Side-chain substitutions in a nanobody designed against a BrnT family toxin

The target is a BrnT family toxin from Rhizobium, with the sequence: MKIGGFDWDNGNWPKCGKHGLSKSQIESIFDGDVRVLDDSSDRDEEHRYRGIGKDGDDRYTFIVFCLRRKNRLTLLRPVSARYMHAKEVRHLEQQKA

The starting nanobody, numbered sequentially along its chain, is: EVQLVESGGGVVQPGGSLRLSCAASGSIDNILAMAWYRQAPGKQRELVALIIDERSFTSADSVKGRFTISRVNAKDTVYLQMNSLRPEDTALYYCYMLLDRDGRQIEYWGQGTLVTVSS

In silico complex, binder last:
């Protein structure tokens, strides 16, 4: 379980899928590299990480996630996900030089 | 109480390598993530690399391909292998660990280790 898997409940689903990604598409992002852009702490609850990854169809996505510990496993908890717009992809690819 | 102790910083020429290490003092459980951050003079602290486990890790674009984060599961130790160092990598590098204690997430920060890349 490379981390123990994913944490889904009524607090993050279907909310995380509101931009049209399924659970399986969101989970597939973490089969590849996720480039963490920054992190932010929620003063009252959980640290969130913002990142860029690709789904199983090689499409760039923005992903926000946090971490939960359950039964000695660390789970990934997706918070939001959306596909990147074409101009965002072009900007990202120019930075790769 | 947990204290993080970094080591491995120093002065190195461009193109050189350093390996930073960080160990937790005391007994810790339930580590969610380990990371390295850096802060150059006059700039905001930035995430350099994050590791959750051996296969769930990532690094900032500016260091991708040059820096590698790793951890030793049995020792609560995190490393940063820094290769092909550049002057812009000059910064104070902080060890970071995120722990789950009783359902709450607690951050621990090291004091920092200075890396200077200059000819």

All structures and outcomes here are computed, so a prediction rather than an experiment decides how each variant fares.

The first variant combines I52->E and D53->A in CDR2, and predicted binding is reduced. In the starting design, I52 rests against target L67 and T74, while D53 touches target K2 and hydrogen-bonds to the backbone of target I3. The variant cannot be placed reliably on the target. A charge beside a leucine and the loss of a polar side chain are both plausible costs, but their effects cannot be separated. The starting design remains the incumbent, on which the next variant is built.

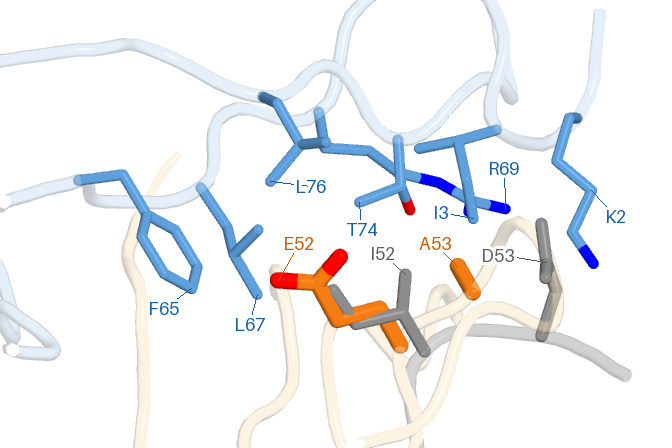
I52->E and D53->A on the earlier design's pose near target K2, I3, L67 and T74, with old side chains gray, new ones orange and target residues blue. Each close-up shows one of several predicted models, with close polar atoms joined by dashes; the text counts only contacts that most of the models share.

Pairing T58->S in CDR2 with Q105->D in CDR3 is also predicted to impair binding. Binder T58 contacts target V36 and hydrogen-bonds to the backbone of target V34. Binder Q105 lies against target E46 and bonds to the target backbone at H47 and L67. The new contacts are uncertain, but both replacements are smaller, and the aspartate may be repelled by E46.

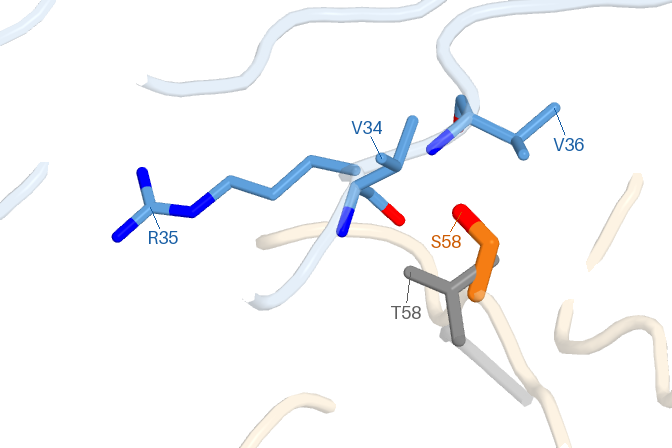
T58->S, laid onto the earlier pose, with target V34, R35 and V36.

With L50->I in CDR2, predicted binding is essentially unchanged. The leucine sits against target Y49, and an isomer of similar hydrophobicity might serve equally well, although the modelled arrangement is too uncertain to confirm this. The incumbent keeps its leucine.

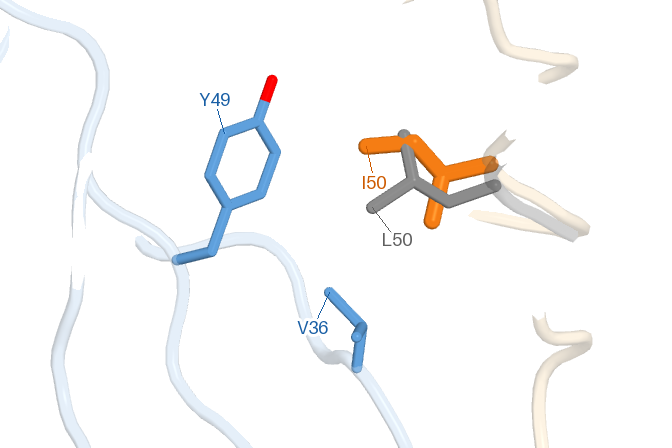
L50->I beside target V36 and Y49.

The CDR3 substitution L98->Y reduces predicted binding. Binder L98 meets target H47, and no dependable position emerges for the tyrosine. Its larger, rigid ring may not fit the space beside the histidine.

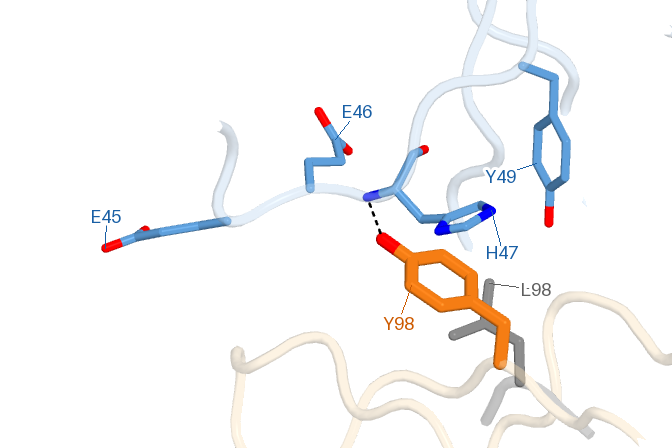
L98->Y with target E45, E46, H47 and Y49.

In CDR1, N30->R is predicted to impair binding. The asparagine only grazes target R69, so there is little contact to lose. The variant's geometry is unresolved, but a long, positive side chain next to a target arginine could bring both crowding and repulsion.

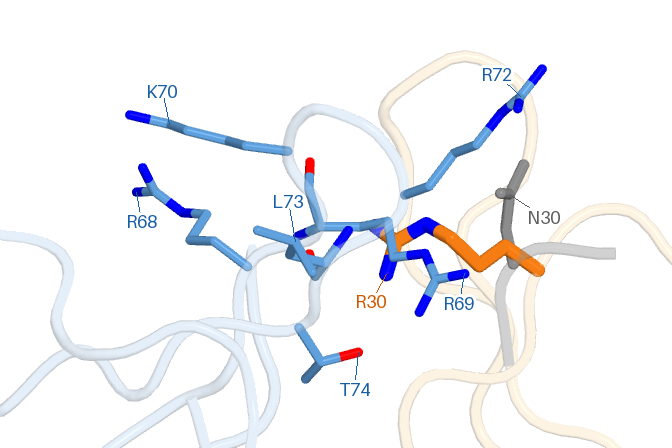
N30->R on the earlier pose, near target R68, R69, K70 and R72.

Predicted binding is likewise reduced by L32->E in CDR1. Binder L32 nestles against target L67, R68 and R69, whereas the glutamate variant has no trustworthy placement. Two arginines might seem to invite an acid, but the result suggests that this site depends on nonpolar contact, which leucine and the aliphatic stems of arginines can supply.

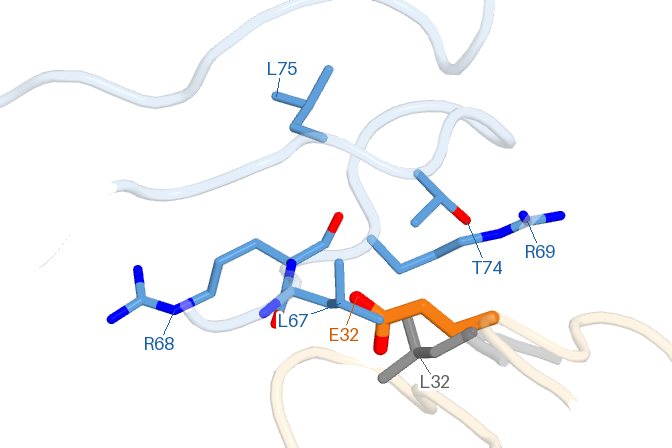
L32->E, overlaid on the earlier pose, with target L67, R68, R69 and T74.

The next variant joins N30->G in CDR1 to L98->V in CDR3, and predicted binding is greatly improved. Locally, little changes: G30 still brushes target R69, and V98 still meets target H47. Elsewhere, binder L47, L50 and R55 gain contacts with target D38, V36 and I3, respectively. Binder I52 loses target T74, and binder T58 gives up its bond to target V34 and its packing against V36. The smaller residues may let the nanobody settle differently, though neither can be credited alone. Both are carried forward in the new incumbent.

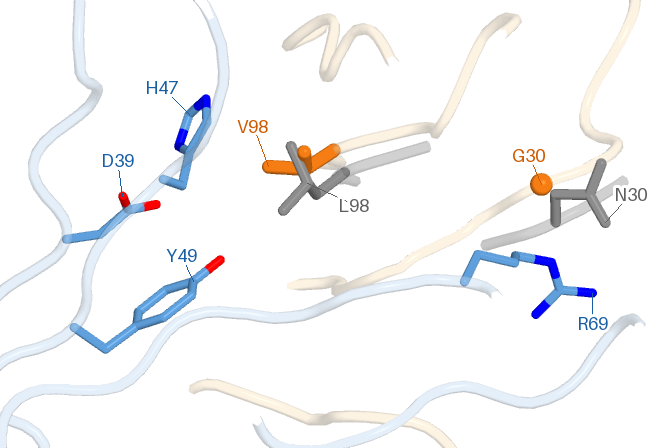
N30->G and L98->V with target D39, H47, Y49 and R69.

Against this incumbent, D100->V with Q105->N, both in CDR3, sharply reduces predicted binding. Binder D100 lies against target R69, and Q105 reaches the backbone of target H47 and L67. Without a credible model of the new contacts, the cause is open: valine removes a negative charge near the arginine, while asparagine keeps the amide but may be too short to make the same bonds.

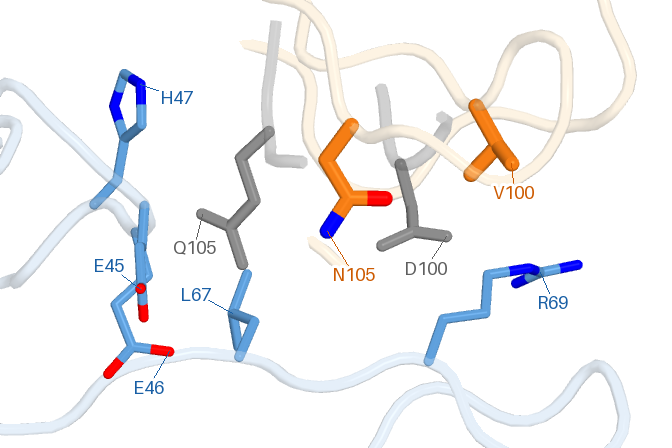
D100->V and Q105->N on the earlier pose, with target E46, H47, L67 and R69.

F57->D in CDR2 is predicted to impair binding severely. The phenylalanine covers target V34 and V36, and the variant finds no well-defined position. A small carboxylate is probably a poor partner for two valines, which offer nothing to replace the water it would shed.

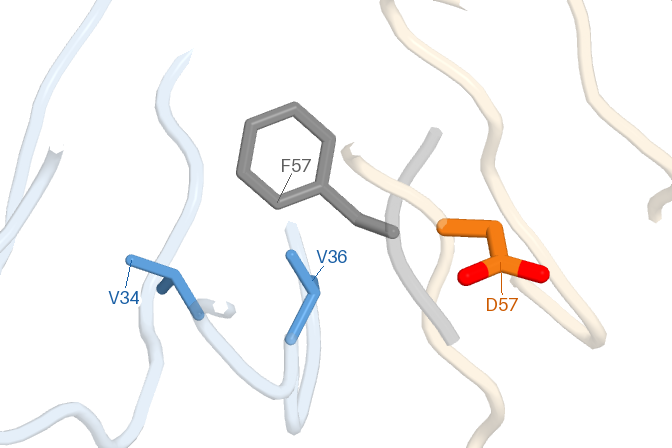
F57->D beside target V34 and V36.

The opposite charge at the same position, F57->R, also greatly reduces predicted binding. Again the complex is too uncertain to show what replaces the ring's contacts with the target valines. Together, the two variants suggest that the patch needs a hydrophobic partner, and F57 is retained.

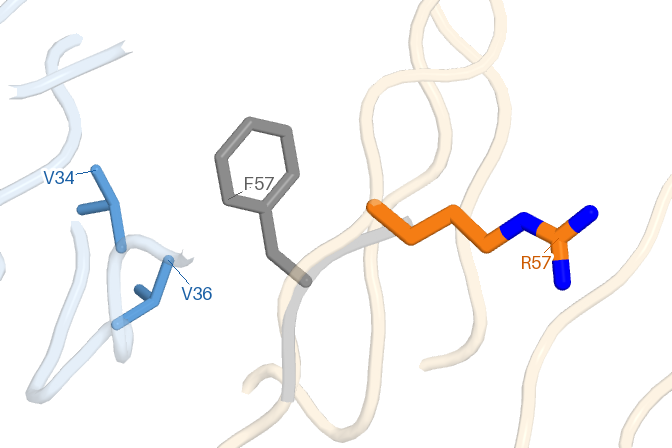
F57->R beside target V34 and V36.

When T58->K in CDR2 accompanies D100->P in CDR3, predicted binding is much reduced. In the incumbent, T58 shares a main-chain hydrogen bond with target V36, and D100 contacts target R69; their replacements cannot be located with confidence. Lysine could in principle keep the main-chain bond, while proline removes a charge and constrains the loop, but either substitution may contribute.

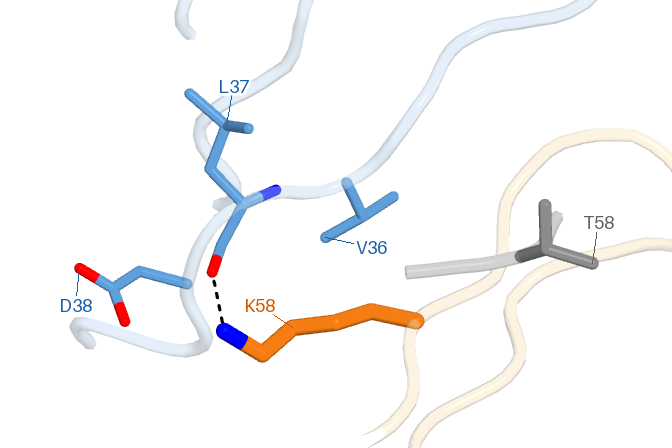
T58->K with target V36, L37 and D38.

L50->H in CDR2 brings a large reduction in predicted binding. The leucine now touches both V36 and Y49 of the target, and the histidine's contacts are undetermined. Since isoleucine is tolerated in the starting design, the likely preference is for an aliphatic side chain over a polar ring.

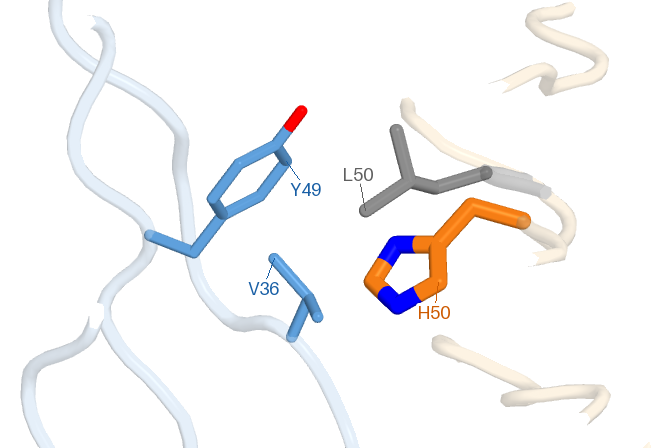
L50->H with target V36 and Y49.

On its own, the CDR3 substitution D100->Y is predicted to impair binding strongly. It replaces the aspartate beside target R69 and yields no reliable complex. All three replacements of D100 remove its charge and accompany large losses, consistent with a need for a small acid, although only this variant isolates the position.

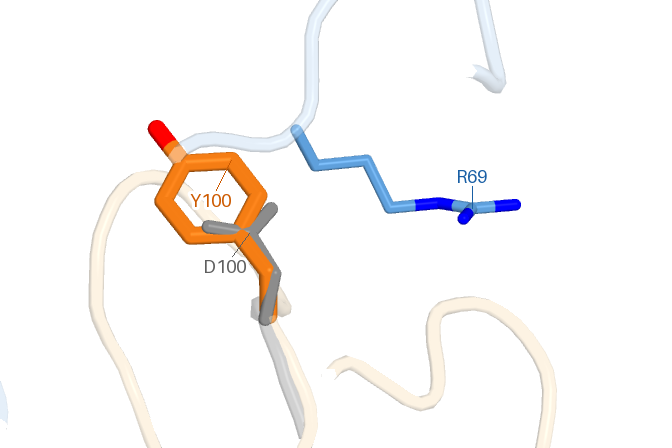
D100->Y, laid onto the earlier pose, beside target R69.

With D53->E in CDR2, predicted binding is improved. In the incumbent, the aspartate makes only glancing contact with target K2 and I3. The glutamate forms a salt bridge with target R69, lies against target I3 and T74, and hydrogen-bonds to both the side chain and backbone of T74. One extra methylene apparently brings the same charge within reach of new partners. Binder I31 also gains backbone hydrogen bonds to target R69 and T74, and binder L32 gains contact with target R68, while binder L47, L50 and I52 lose target D38, V36 and I3, respectively. This variant becomes the incumbent.

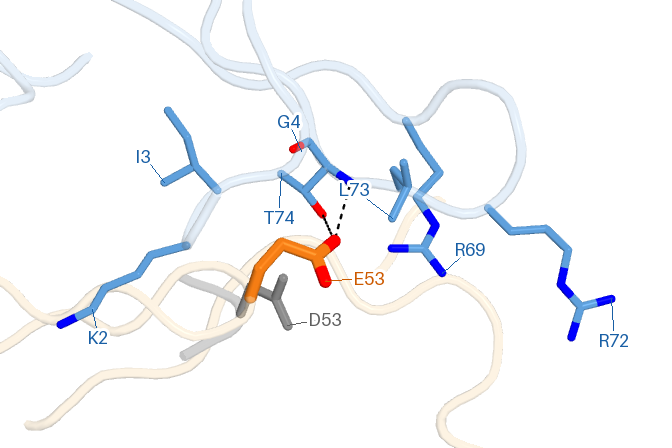
D53->E with target K2, I3, R69 and T74.

T58->L, also in CDR2, is predicted to improve binding further. Leucine makes the same main-chain hydrogen bond with target V36 as threonine, so the contacts do not explain the gain. The substitution is carried forward.

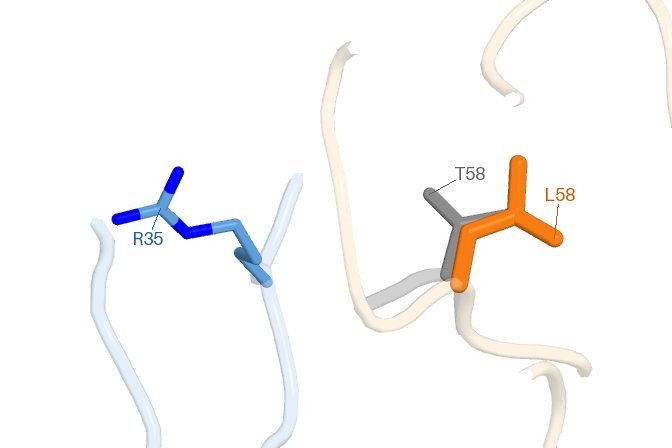
T58->L near target R35.

The CDR1 substitution L32->F greatly reduces predicted binding. The incumbent's leucine fits against target L67, R68 and R69, and its backbone hydrogen-bonds to target T74. No convincing arrangement is found with phenylalanine. Taken with the earlier glutamate variant, this suggests that the site selects for size and shape as well as hydrophobicity.

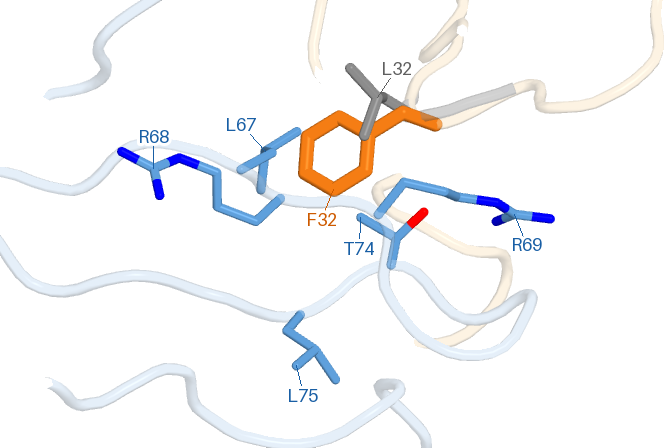
L32->F on the earlier pose, with target L67, R68, R69 and T74.

With R55->S in CDR2, predicted binding is sharply reduced. The arginine lies along target K2 and I3 and hydrogen-bonds to the backbone of target F30 and G32, whereas serine merely skims K2. Binder E53 also loses target I3, binder L47 loses target L37, and binder Y37 trades its hydrogen bond to target D38 for bonds to D39 and H47. Serine seems too short to anchor the loop, and the shifted contacts apparently do not compensate. R55 is kept.

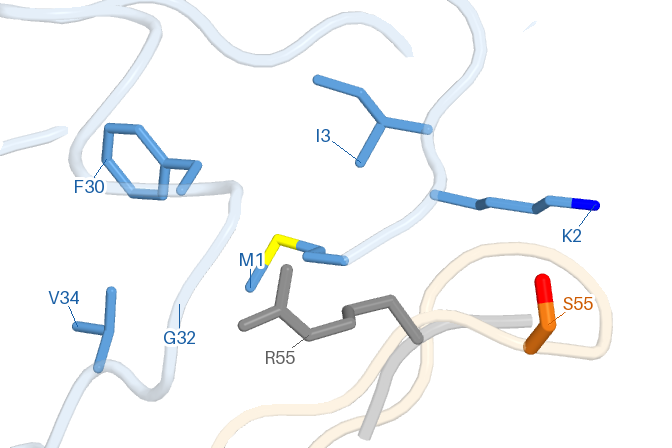
R55->S with target K2, I3, F30 and G32.

The best design overall carries N30->G, D53->E, T58->L and L98->V. Its interface is modelled with confidence, and its predicted binding is greatly improved over the start. Its sequence is: EVQLVESGGGVVQPGGSLRLSCAASGSIDGILAMAWYRQAPGKQRELVALIIEERSFLSADSVKGRFTISRVNAKDTVYLQMNSLRPEDTALYYCYMVLDRDGRQIEYWGQGTLVTVSS

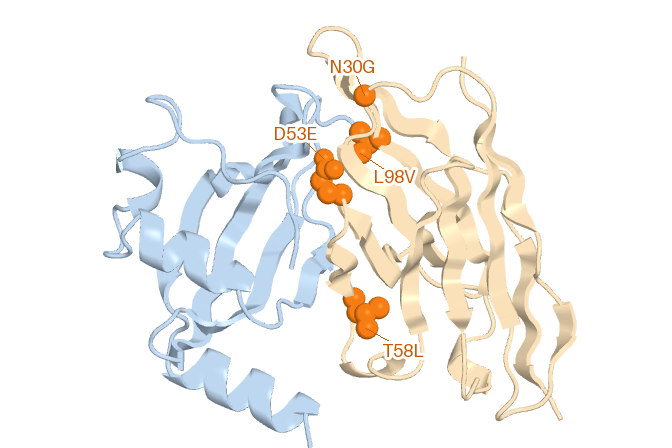
The whole final complex, with the target pale blue, the binder pale orange and side chains that differ from the start as orange spheres.

Against this target, the predictions favor an interface carried largely by CDR2. They favor a hydrophobic ring at binder position 57 over target F30, V34 and V36, and an aliphatic residue at 50 against target Y49. Polar side chains appear to need reach: arginine at 55 extends to the target backbone at F30 and G32, and glutamate at 53 to target R69 and T74. Leucine is preferred to threonine at 58, for reasons the contacts leave open.

Around target R69, the favored partners also include leucine at binder position 32 and aspartate at 100. Glycine at 30 and valine at 98 are favored as a pair. Binder I52 and Q105 seem worth keeping, though each is altered only alongside another residue, and the modelled framework salt bridges, from binder D61 and K64 to target R35 and D33, are untested.

The predictions disfavor charged or polar replacements at the hydrophobic positions 32, 50 and 57, aromatic bulk at 32, 98 and 100, arginine at 30 and a short side chain at 55. They favor preserving the nonpolar contacts and adjusting side-chain length modestly, so that polar groups meet their partners without crowding the interface.